The binder covers a mixed surface on an arthropod glucosamine 6-phosphate N-acetyltransferase. One side is an acidic stretch near the target's N terminus, and the other is a group of loops and a helix end rich in arginine and lysine. The binder is a 68-residue miniprotein with two helices. All structures and binding effects described here come from computation, and none is an experimental finding.

Target sequence: MCEFLAVMSQNLGTPDPNFDPELLFDPELLSDLALRPAEGLEIRPLRRDDYRKGFPELLSQLTTVGDYDEEAFRARFDAMRSCKHHYFVTVIEDKRVAKIIAASTLAVELKFIRNCALRGRLEDVVVNQTYRGKNLGRIIVQSIVHLARRVGCYKLSLDCKDDLIKFYESSGFKCEAGNANTMIIRL

Starting binder: MLYTEDDDARLNLALYIARMRLERAADDRGLSRGERRRILRPFFARQSRILDRAEALWEESEARRAAQ

Backbone model:
Amino acid sequence: MCEFLAVMSQNLGTPDPNFDPELLFDPELLSDLALRPAEGLEIRPLRRDDYRKGFPELLSQLTTVGDYDEEAFRARFDAMRSCKHHYFVTVIEDKRVAKIIAASTLAVELKFIRNCALRGRLEDVVVNQTYRGKNLGRIIVQSIVHLARRVGCYKLSLDCKDDLIKFYESSGFKCEAGNANTMIIRL
Amino acid sequence: MLYTEDDDARLNLALYIARMRLERAADDRGLSRGERRRILRPFFARQSRILDRAEALWEESEARRAAQ
């Protein structure tokens, strides 16, 4: 009993023997990326304090973010981190101004089909509009492809608007014929 | 023999399981962060080579399917 409680308390503010506890996932999964951003820009896992670096503001370019505070952000971060094999939110930070300027998510689906395979979904690609022309969209997408390979996904899929098809094709995705329908039910 | 999506799924799952076992062994031995990195980096390099070969097999198989 006492050793178990000691192990549990070690996860609350002690050195992490695996990786930095402020990171959403092991940064070694992002090592050796073929495409890297320019000097001054850092590609890395989401950090627990990225709320203060404008992460919600960046996401507002994509869709409605809502009205949440830093405590709610950290609670969601902690919930995602507790699902070790599921959520890989990757960001690009401009270190000169400490702002998050690009982001995307790999969401891993554990399946029973195909011999209990893993499938990845690419979600929420966003690049700060004032940083266009720096290839950040391609860089962040390729980082997710890289993650999916290392994690063990046999396939990576996404849904996108028609005007983004050419962008994703340039990153190696192919449109599957006969599977382009999105079905919705309100609940 | 043509390389199928099922073959690809089995290969990737095997690599995932191998990584999980490697990480569990590192945890059981109490390896430091740097020691874990020294084990994981060679694994990722090997995985990359294996998956590159698998992609080549897939492309050959797709070309054969298209020729039919």

In the starting model, the binder's first helix runs along the target loops around Arg114 and Tyr154. Its second helix reaches from the target's Asn18 and Glu28 to Arg149 and Arg150. Each step makes one or more swaps in the parent, meaning the best design so far, and is judged against it.

Step 1 changes Ala9 to Leu, Leu13 to Val and Leu51 to Arg. Applied to the parent, these swaps are predicted to disfavor binding strongly, and they are dropped. In the parent, Ala9 nestles against the target's Arg114 and Tyr154, Leu13 against its Cys116, and Leu51 against its Arg149. The variant has no reliable placement on the target. Leucine may crowd the alanine's space, and the new arginine may repel Arg149, but these possibilities cannot be separated.

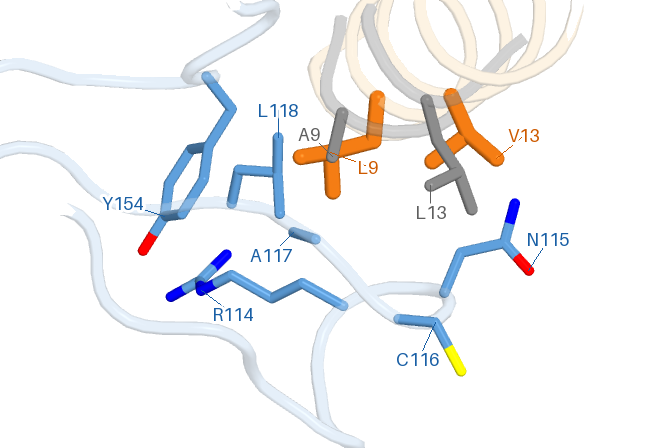
Ala9 to Leu and Leu13 to Val near the target's Arg114, Cys116 and Tyr154, with old side chains gray, new ones orange and target residues blue. Throughout, dashed lines are the polar contacts of just the one model drawn; the description keeps to bonds found in a majority of the models.

Step 2 changes Tyr16 to Ser, Asp27 to Gly and Phe44 to Gln. In this variant, predicted recognition of the target is far poorer, and the parent stays. Tyr16 normally rests on the target's Leu118 and Phe44 on its Glu28, Leu29 and Arg150, while Asp27 only grazes its Asn18. No dependable complex emerges. Removing two aromatic rings plausibly costs nonpolar contact, and glycine may also loosen the helix.

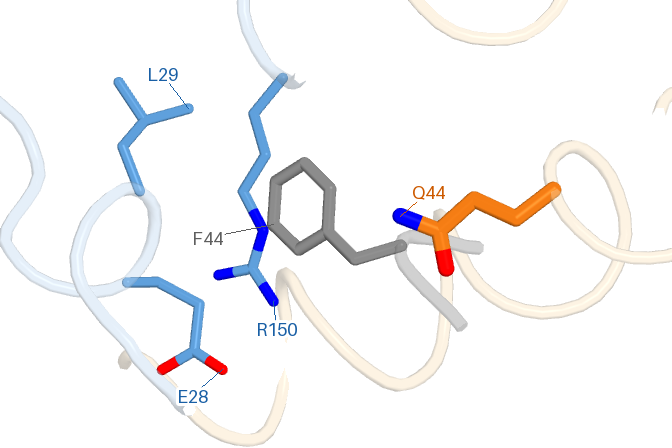
Phe44 to Gln near the target's Glu28, Leu29 and Arg150, with the variant overlaid on the parent's position.

Step 3 changes Glu5 to Asp, Leu40 to Gln and Arg41 to Tyr. With these built in, the target is expected to find the binder a much looser partner, so none is kept. The parent's Glu5 forms salt bridges with the target's Arg114 and Lys155. Leu40 and Arg41 both touch the target's Glu28, the arginine through a salt bridge. The variant's placement is uncertain, but a shorter acid and a lost positive charge could weaken pairing at both ends of the site.

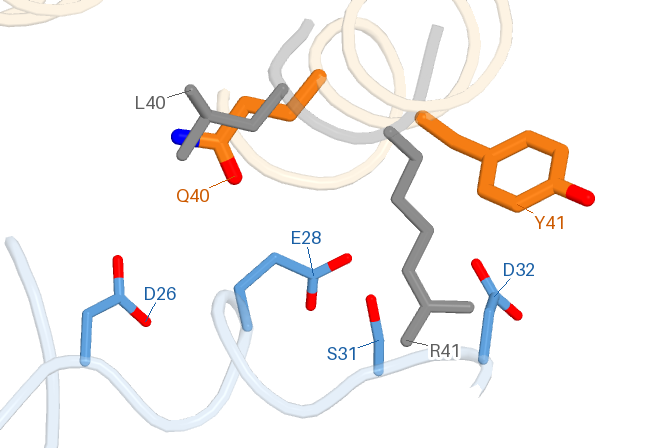
Leu40 to Gln and Arg41 to Tyr near the target's Asp26 and Glu28, with the variant overlaid on the parent's position.

Step 4 changes Arg10 to Lys. The swap is predicted to be roughly binding-neutral and is not adopted. Arg10 leans on the target's Asn115, whereas lysine finds no lasting partner and the binder shifts on the surface. The arginine's contact therefore seems dispensable.

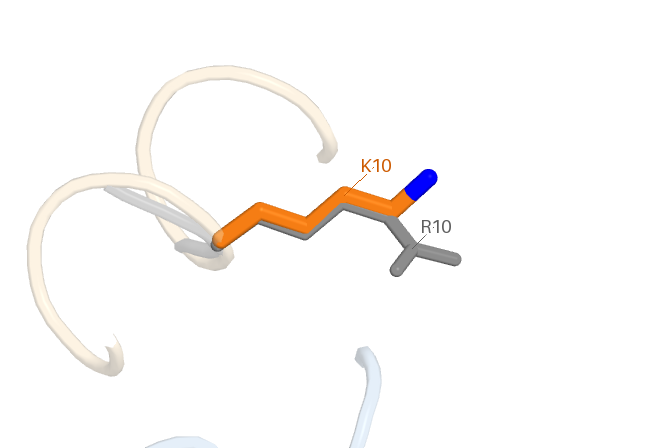
Arg10 to Lys, with the parent overlaid on the variant's position and no target residue near enough to draw.

Step 5 changes Glu59 to Phe. Modelled recognition is about equal to the parent's, and the parent stays. Neither side chain at this second-helix position holds a contact with the target, so the ring has nothing obvious to offer. The binder's Arg10 also leaves the target's Asn115, again at no apparent cost.

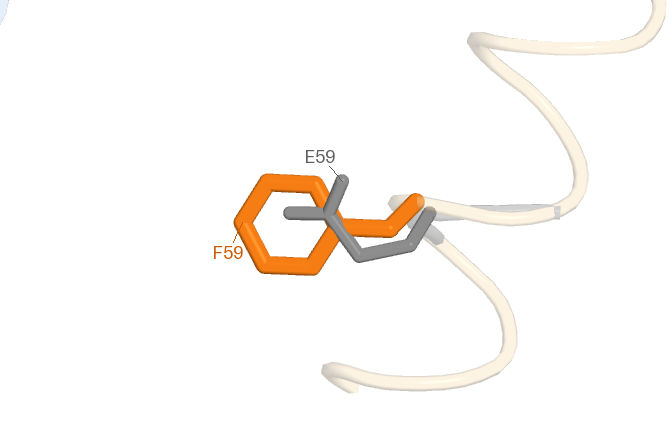
Glu59 to Phe, with the parent overlaid on the variant's position and no target residue in range.

Step 6 changes Leu13 to Thr. The target is expected to find this binder a tighter partner, and it becomes the parent. Leucine simply lies against the target's Cys116, while threonine hydrogen-bonds to that residue's backbone. A small side chain with a hydroxyl may suit this loop because it can pair with exposed main-chain groups, which leucine can only cover.

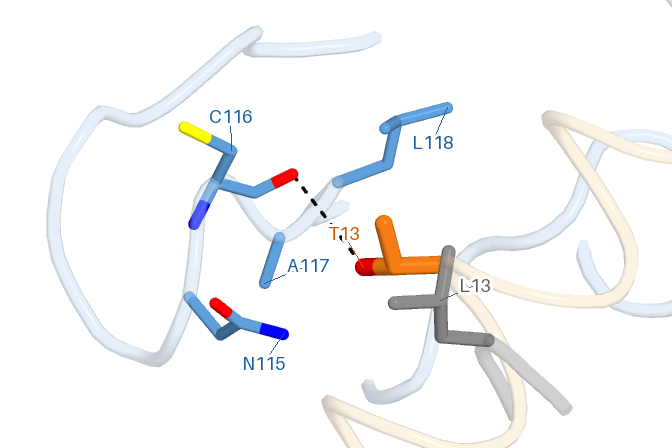
Leu13 to Thr beside the target's Asn115, Cys116, Ala117 and Leu118.

Step 7 changes Asp8 to Asn, Ile17 to Arg and Arg33 to Tyr. Together they favor binding in the prediction, and all three join Thr13 in the new parent. Asp8 only skims the target's Tyr154, but Asn8 hydrogen-bonds to its backbone. Ile17 has no regular partner, but Arg17 reaches the backbone of the target's Asn115. Both new side chains can donate hydrogen bonds, which the old ones cannot.

At binder position 33, arginine lies against the target's Phe19 and Asp20. Tyrosine instead covers the target's Asn18, Phe19 and Asp26 and hydrogen-bonds to Asp26, while its main chain bonds to that of the target's Asp16. An unfavorable approach between the binder's Glu23 and the target's Asp26 also disappears. Any of these changes could contribute to the gain.

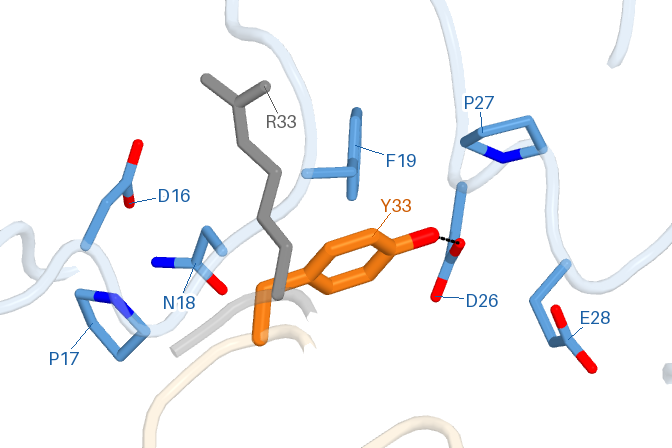
Arg33 to Tyr among the target's Asp16, Asn18, Phe19 and Asp26.

Step 8 changes Asp6 to Glu, Asn12 to Trp and Leu51 to Val. Predicted recognition is far poorer than in the parent, and the swaps are discarded. Glu6 keeps the salt bridge to the target's Arg114. Trp12 retains the asparagine's contacts with the target's Gly152, Cys153 and Tyr154 and adds Arg149, which Val51 now hardly reaches. Elsewhere, the binder's Tyr33, Arg36 and Gln47 lose hydrogen bonds to the target's Asp16, Pro17 and Arg150 backbones, respectively. The bulky indole may push the binder out of register, though it is not tested alone.

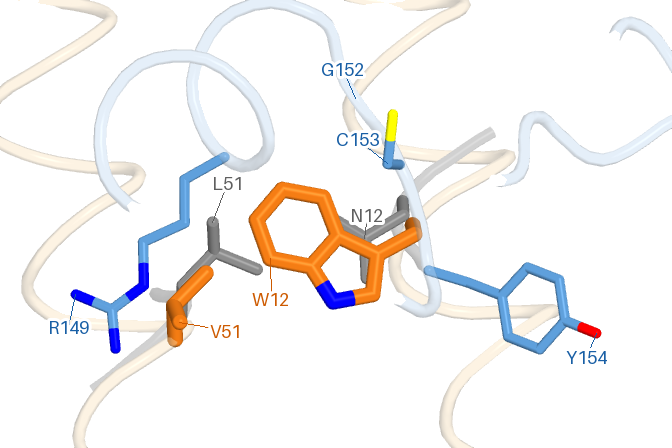
Asn12 to Trp and Leu51 to Val near the target's Arg149, Gly152, Cys153 and Tyr154.

Step 9 changes Asn12 to His, Thr13 to Gln and Gln47 to Met. The target is expected to find this a looser partner, and the parent stays. His12 gains a hydrogen bond to the target's Cys153 backbone but leaves Gly152. Thr13 only brushes its loop in the current parent, whereas Gln13 bonds to the backbones of the target's Asn115 and Cys116. Met47 still touches the target's Arg150 but cannot reproduce the glutamine's bonds to the Arg149 and Arg150 backbones. The binder's Met20 also leaves the target's His85. The new hydrogen bonds apparently fail to offset what is lost.

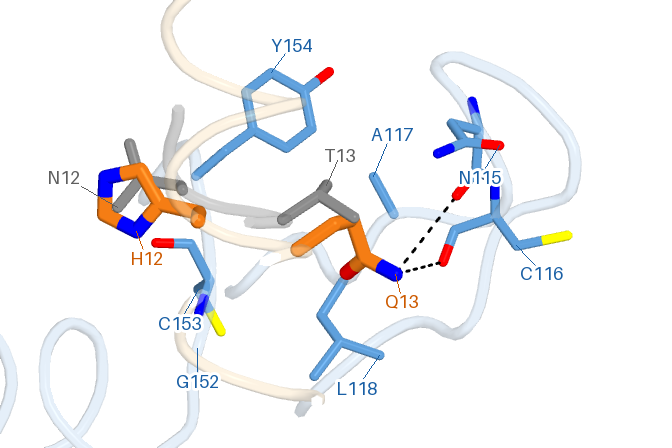
Thr13 to Gln and Asn12 to His beside the target's Asn115, Cys116, Cys153 and Tyr154.

Step 10 changes Ser48 to Ala, Glu55 to Gln and Glu59 to Asp. The set is about binding-neutral in the model and is not carried forward. In the parent, Ser48 and Glu55 sit at the fringe of the target's Arg149, and Glu59 at that of its Lys174. Ala48 stays marginal, and the other two drift out of contact. The binder's Gln47 loses its bond to the target's Arg150 backbone, so that particular bond seems expendable here.

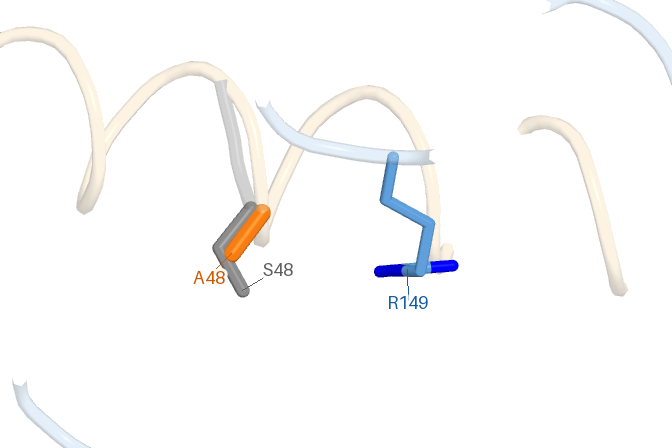
Ser48 to Ala beside the target's Arg149.

Step 11 changes Asn12 to Ser, Ser32 to Met and Gln47 to Glu. Computed recognition is much poorer, so the parent is retained. Of the asparagine's target neighbors, the smaller Ser12 keeps only Tyr154. Met32 gives up the serine's faint contact with target residues Pro15 to Pro17. Glu47 loses the glutamine's backbone bonds and scarcely meets the target's Arg149 and Arg150. The binder's Tyr33 also loses its bonds to the target's Asp16 and Asp26, and the binder's Glu23 again nears that Asp26. The disruption is too widespread to assign to one swap.

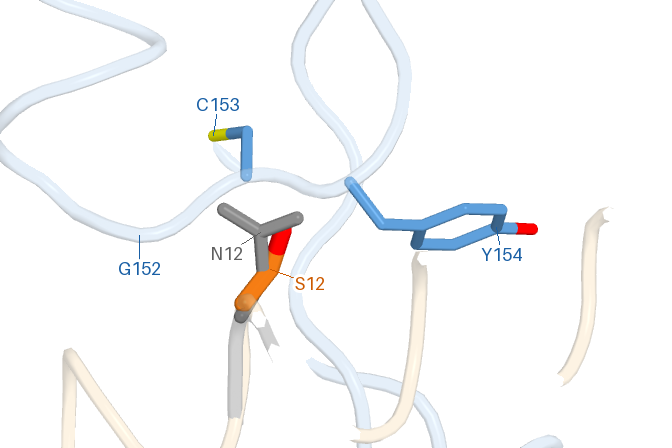
Asn12 to Ser beside the target's Gly152, Cys153 and Tyr154.

Step 12 changes Tyr16 to Glu. The target is expected to find the result a far looser partner, and the swap is dropped. The tyrosine ring lies on the target's Leu118, and with glutamate there the model cannot place the binder convincingly. This spot probably needs a broad, largely nonpolar side chain, which would also fit the result with serine in step 2.

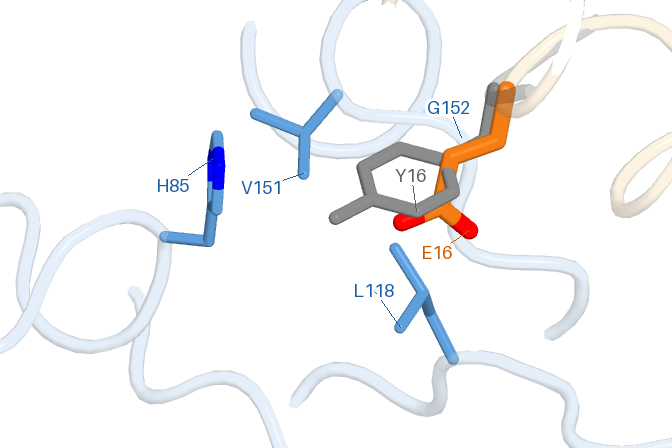
Tyr16 to Glu near the target's His85, Leu118 and Val151, with the variant overlaid on the parent's position.

Step 13 changes Gln47 to Asp. This swap is predicted to disfavor binding heavily and is not kept. Gln47 hydrogen-bonds to the backbones of the target's Arg149 and Arg150, while aspartate holds no contact and the binder moves. An acid might seem a natural match for two arginines, but the glutamine's partners are main-chain groups, probably carbonyls at the end of the target helix. These need a donor, which aspartate lacks, as do the methionine and glutamate tried earlier.

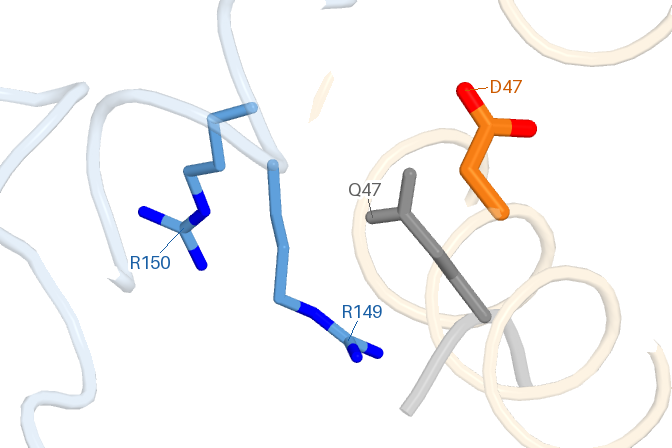
Gln47 to Asp beside the target's Arg149 and Arg150.

Step 14 changes Arg37 to Lys. Predicted recognition roughly matches the parent's, and the parent stays. Lysine still lies against the target's Glu28 but does not keep the arginine's salt bridge. The retained positive charge, along with the binder's nearby Arg41, may be enough to complement this acid.

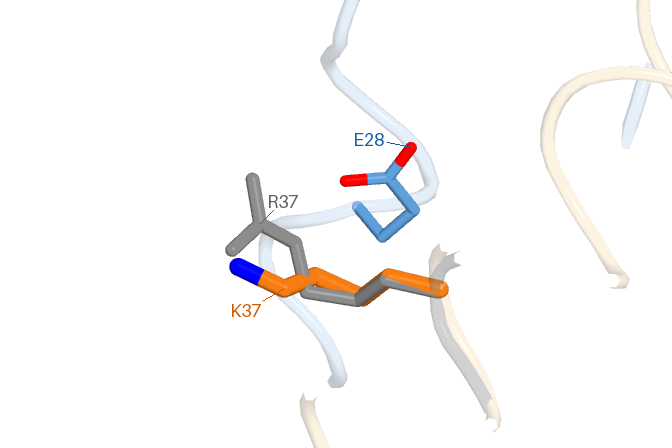
Arg37 to Lys beside the target's Glu28.

Step 15 changes Arg19 to Leu, Arg36 to Gln and Phe44 to Met. The target is expected to find this variant a much looser partner, and it is set aside. Leu19 cannot make the arginine's hydrogen bond to the target's Val151 backbone, and Gln36 loses the one to its Pro17 backbone. Met44 stays on the target's Arg150 but trades Leu29 for Glu28. The binder's Asn12, Tyr33 and Arg37 lose contacts as well. Removing long donors and an aromatic ring together probably loosens both helices.

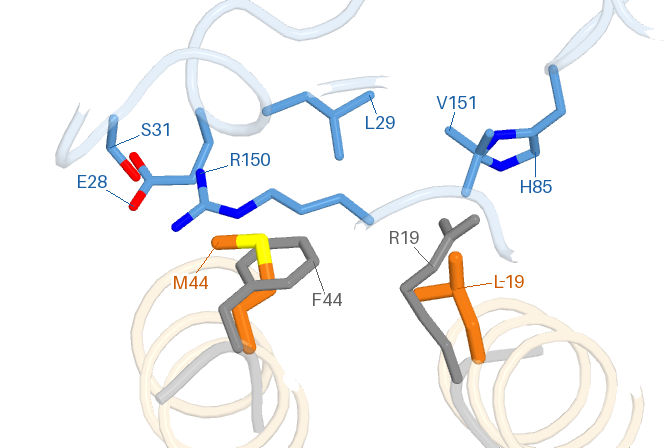
Phe44 to Met and Arg19 to Leu near the target's Glu28, Leu29, Arg150 and Val151.

Step 16 changes Asn12 to Lys. Applied to the parent, it disfavors binding in the model and is dropped. Lysine touches the same target residues as asparagine: Gly152, Cys153 and Tyr154. However, the binder's Asp6 loses its salt bridge to the target's Arg114, and Gln47 its bond to the target's Arg149 backbone. The local contacts do not explain the decline. Since variants carrying tryptophan, histidine and serine here also fall behind, the asparagine's size and shape may help seat the helix.

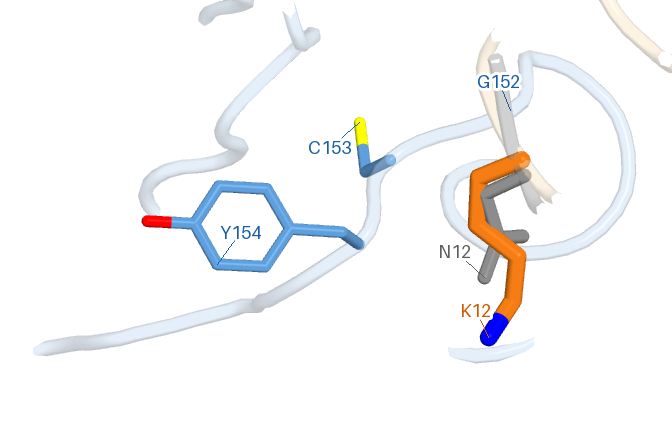
Asn12 to Lys beside the target's Gly152, Cys153 and Tyr154.

Step 17 changes Glu5 to Gln, Leu31 to Met and Arg37 to Trp. Predicted recognition is far poorer, and the parent stays. In the parent, Glu5 pairs with the target's Arg114 and Lys155, Arg37 pairs with its Glu28, and Leu31 only grazes its Pro17. The variant settles into no trustworthy arrangement. Losing complementary charge at both ends is a plausible cause, as in step 3, though tryptophan's bulk may also matter.

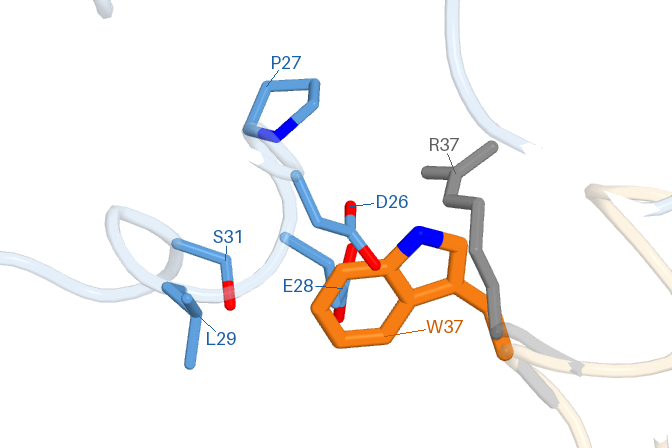
Arg37 to Trp near the target's Asp26, Glu28 and Leu29, with the variant overlaid on the parent's position.

The best design overall comes from step 7 and carries Asp8 to Asn, Leu13 to Thr, Ile17 to Arg and Arg33 to Tyr. It is predicted to bind far better than the starting binder, with a confidently modelled interface.

Final binder: MLYTEDDNARLNTALYRARMRLERAADDRGLSYGERRRILRPFFARQSRILDRAEALWEESEARRAAQ

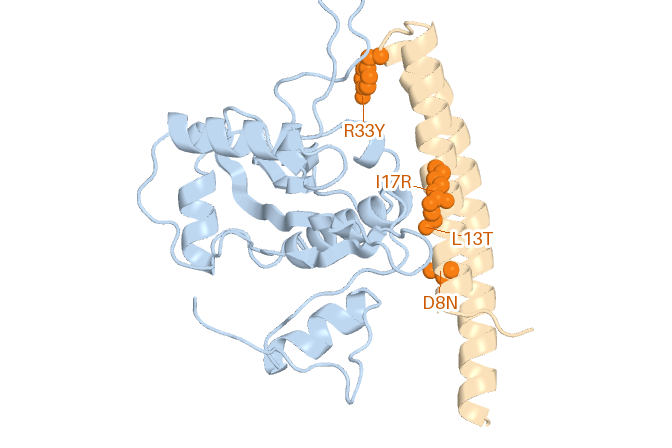
The whole final complex, with the target pale blue, the binder pale orange and the side chains that differ from the start as orange spheres.

Against this target, the predictions favor a binder that offers hydrogen-bond donors to exposed backbone. The clearest case is the binder's Gln47, facing the target's Arg149 and Arg150. The binder's Asn8, Arg17, Arg19 and Arg36 bond to the target's main chain at Tyr154, Asn115, Val151 and Pro17, respectively, although none is tested alone. Threonine is preferred to leucine at binder position 13, even though its hydrogen bond does not persist in the final model, and asparagine remains the favored choice at 12.

The models also favor an aromatic ring at binder position 16, over the target's Leu118. With support only from combined swaps, they favor Phe44 against the target's Leu29 and Arg150, and Tyr33 against its Asn18, Phe19 and Asp26. Charges in the best design complement the surface: the binder's Glu5, Asp6 and Asp52 face the target's Arg114, Lys155 and Arg149, and basic side chains at 37 and 41 face its Glu28. Binder positions 10, 48, 55 and 59 tolerate the changes tried. The predictions argue against an acid at 16 or 47, against lysine at 12 and, less certainly, against bulk at 9 or 12 and removing the charge at 5, 37 or 41.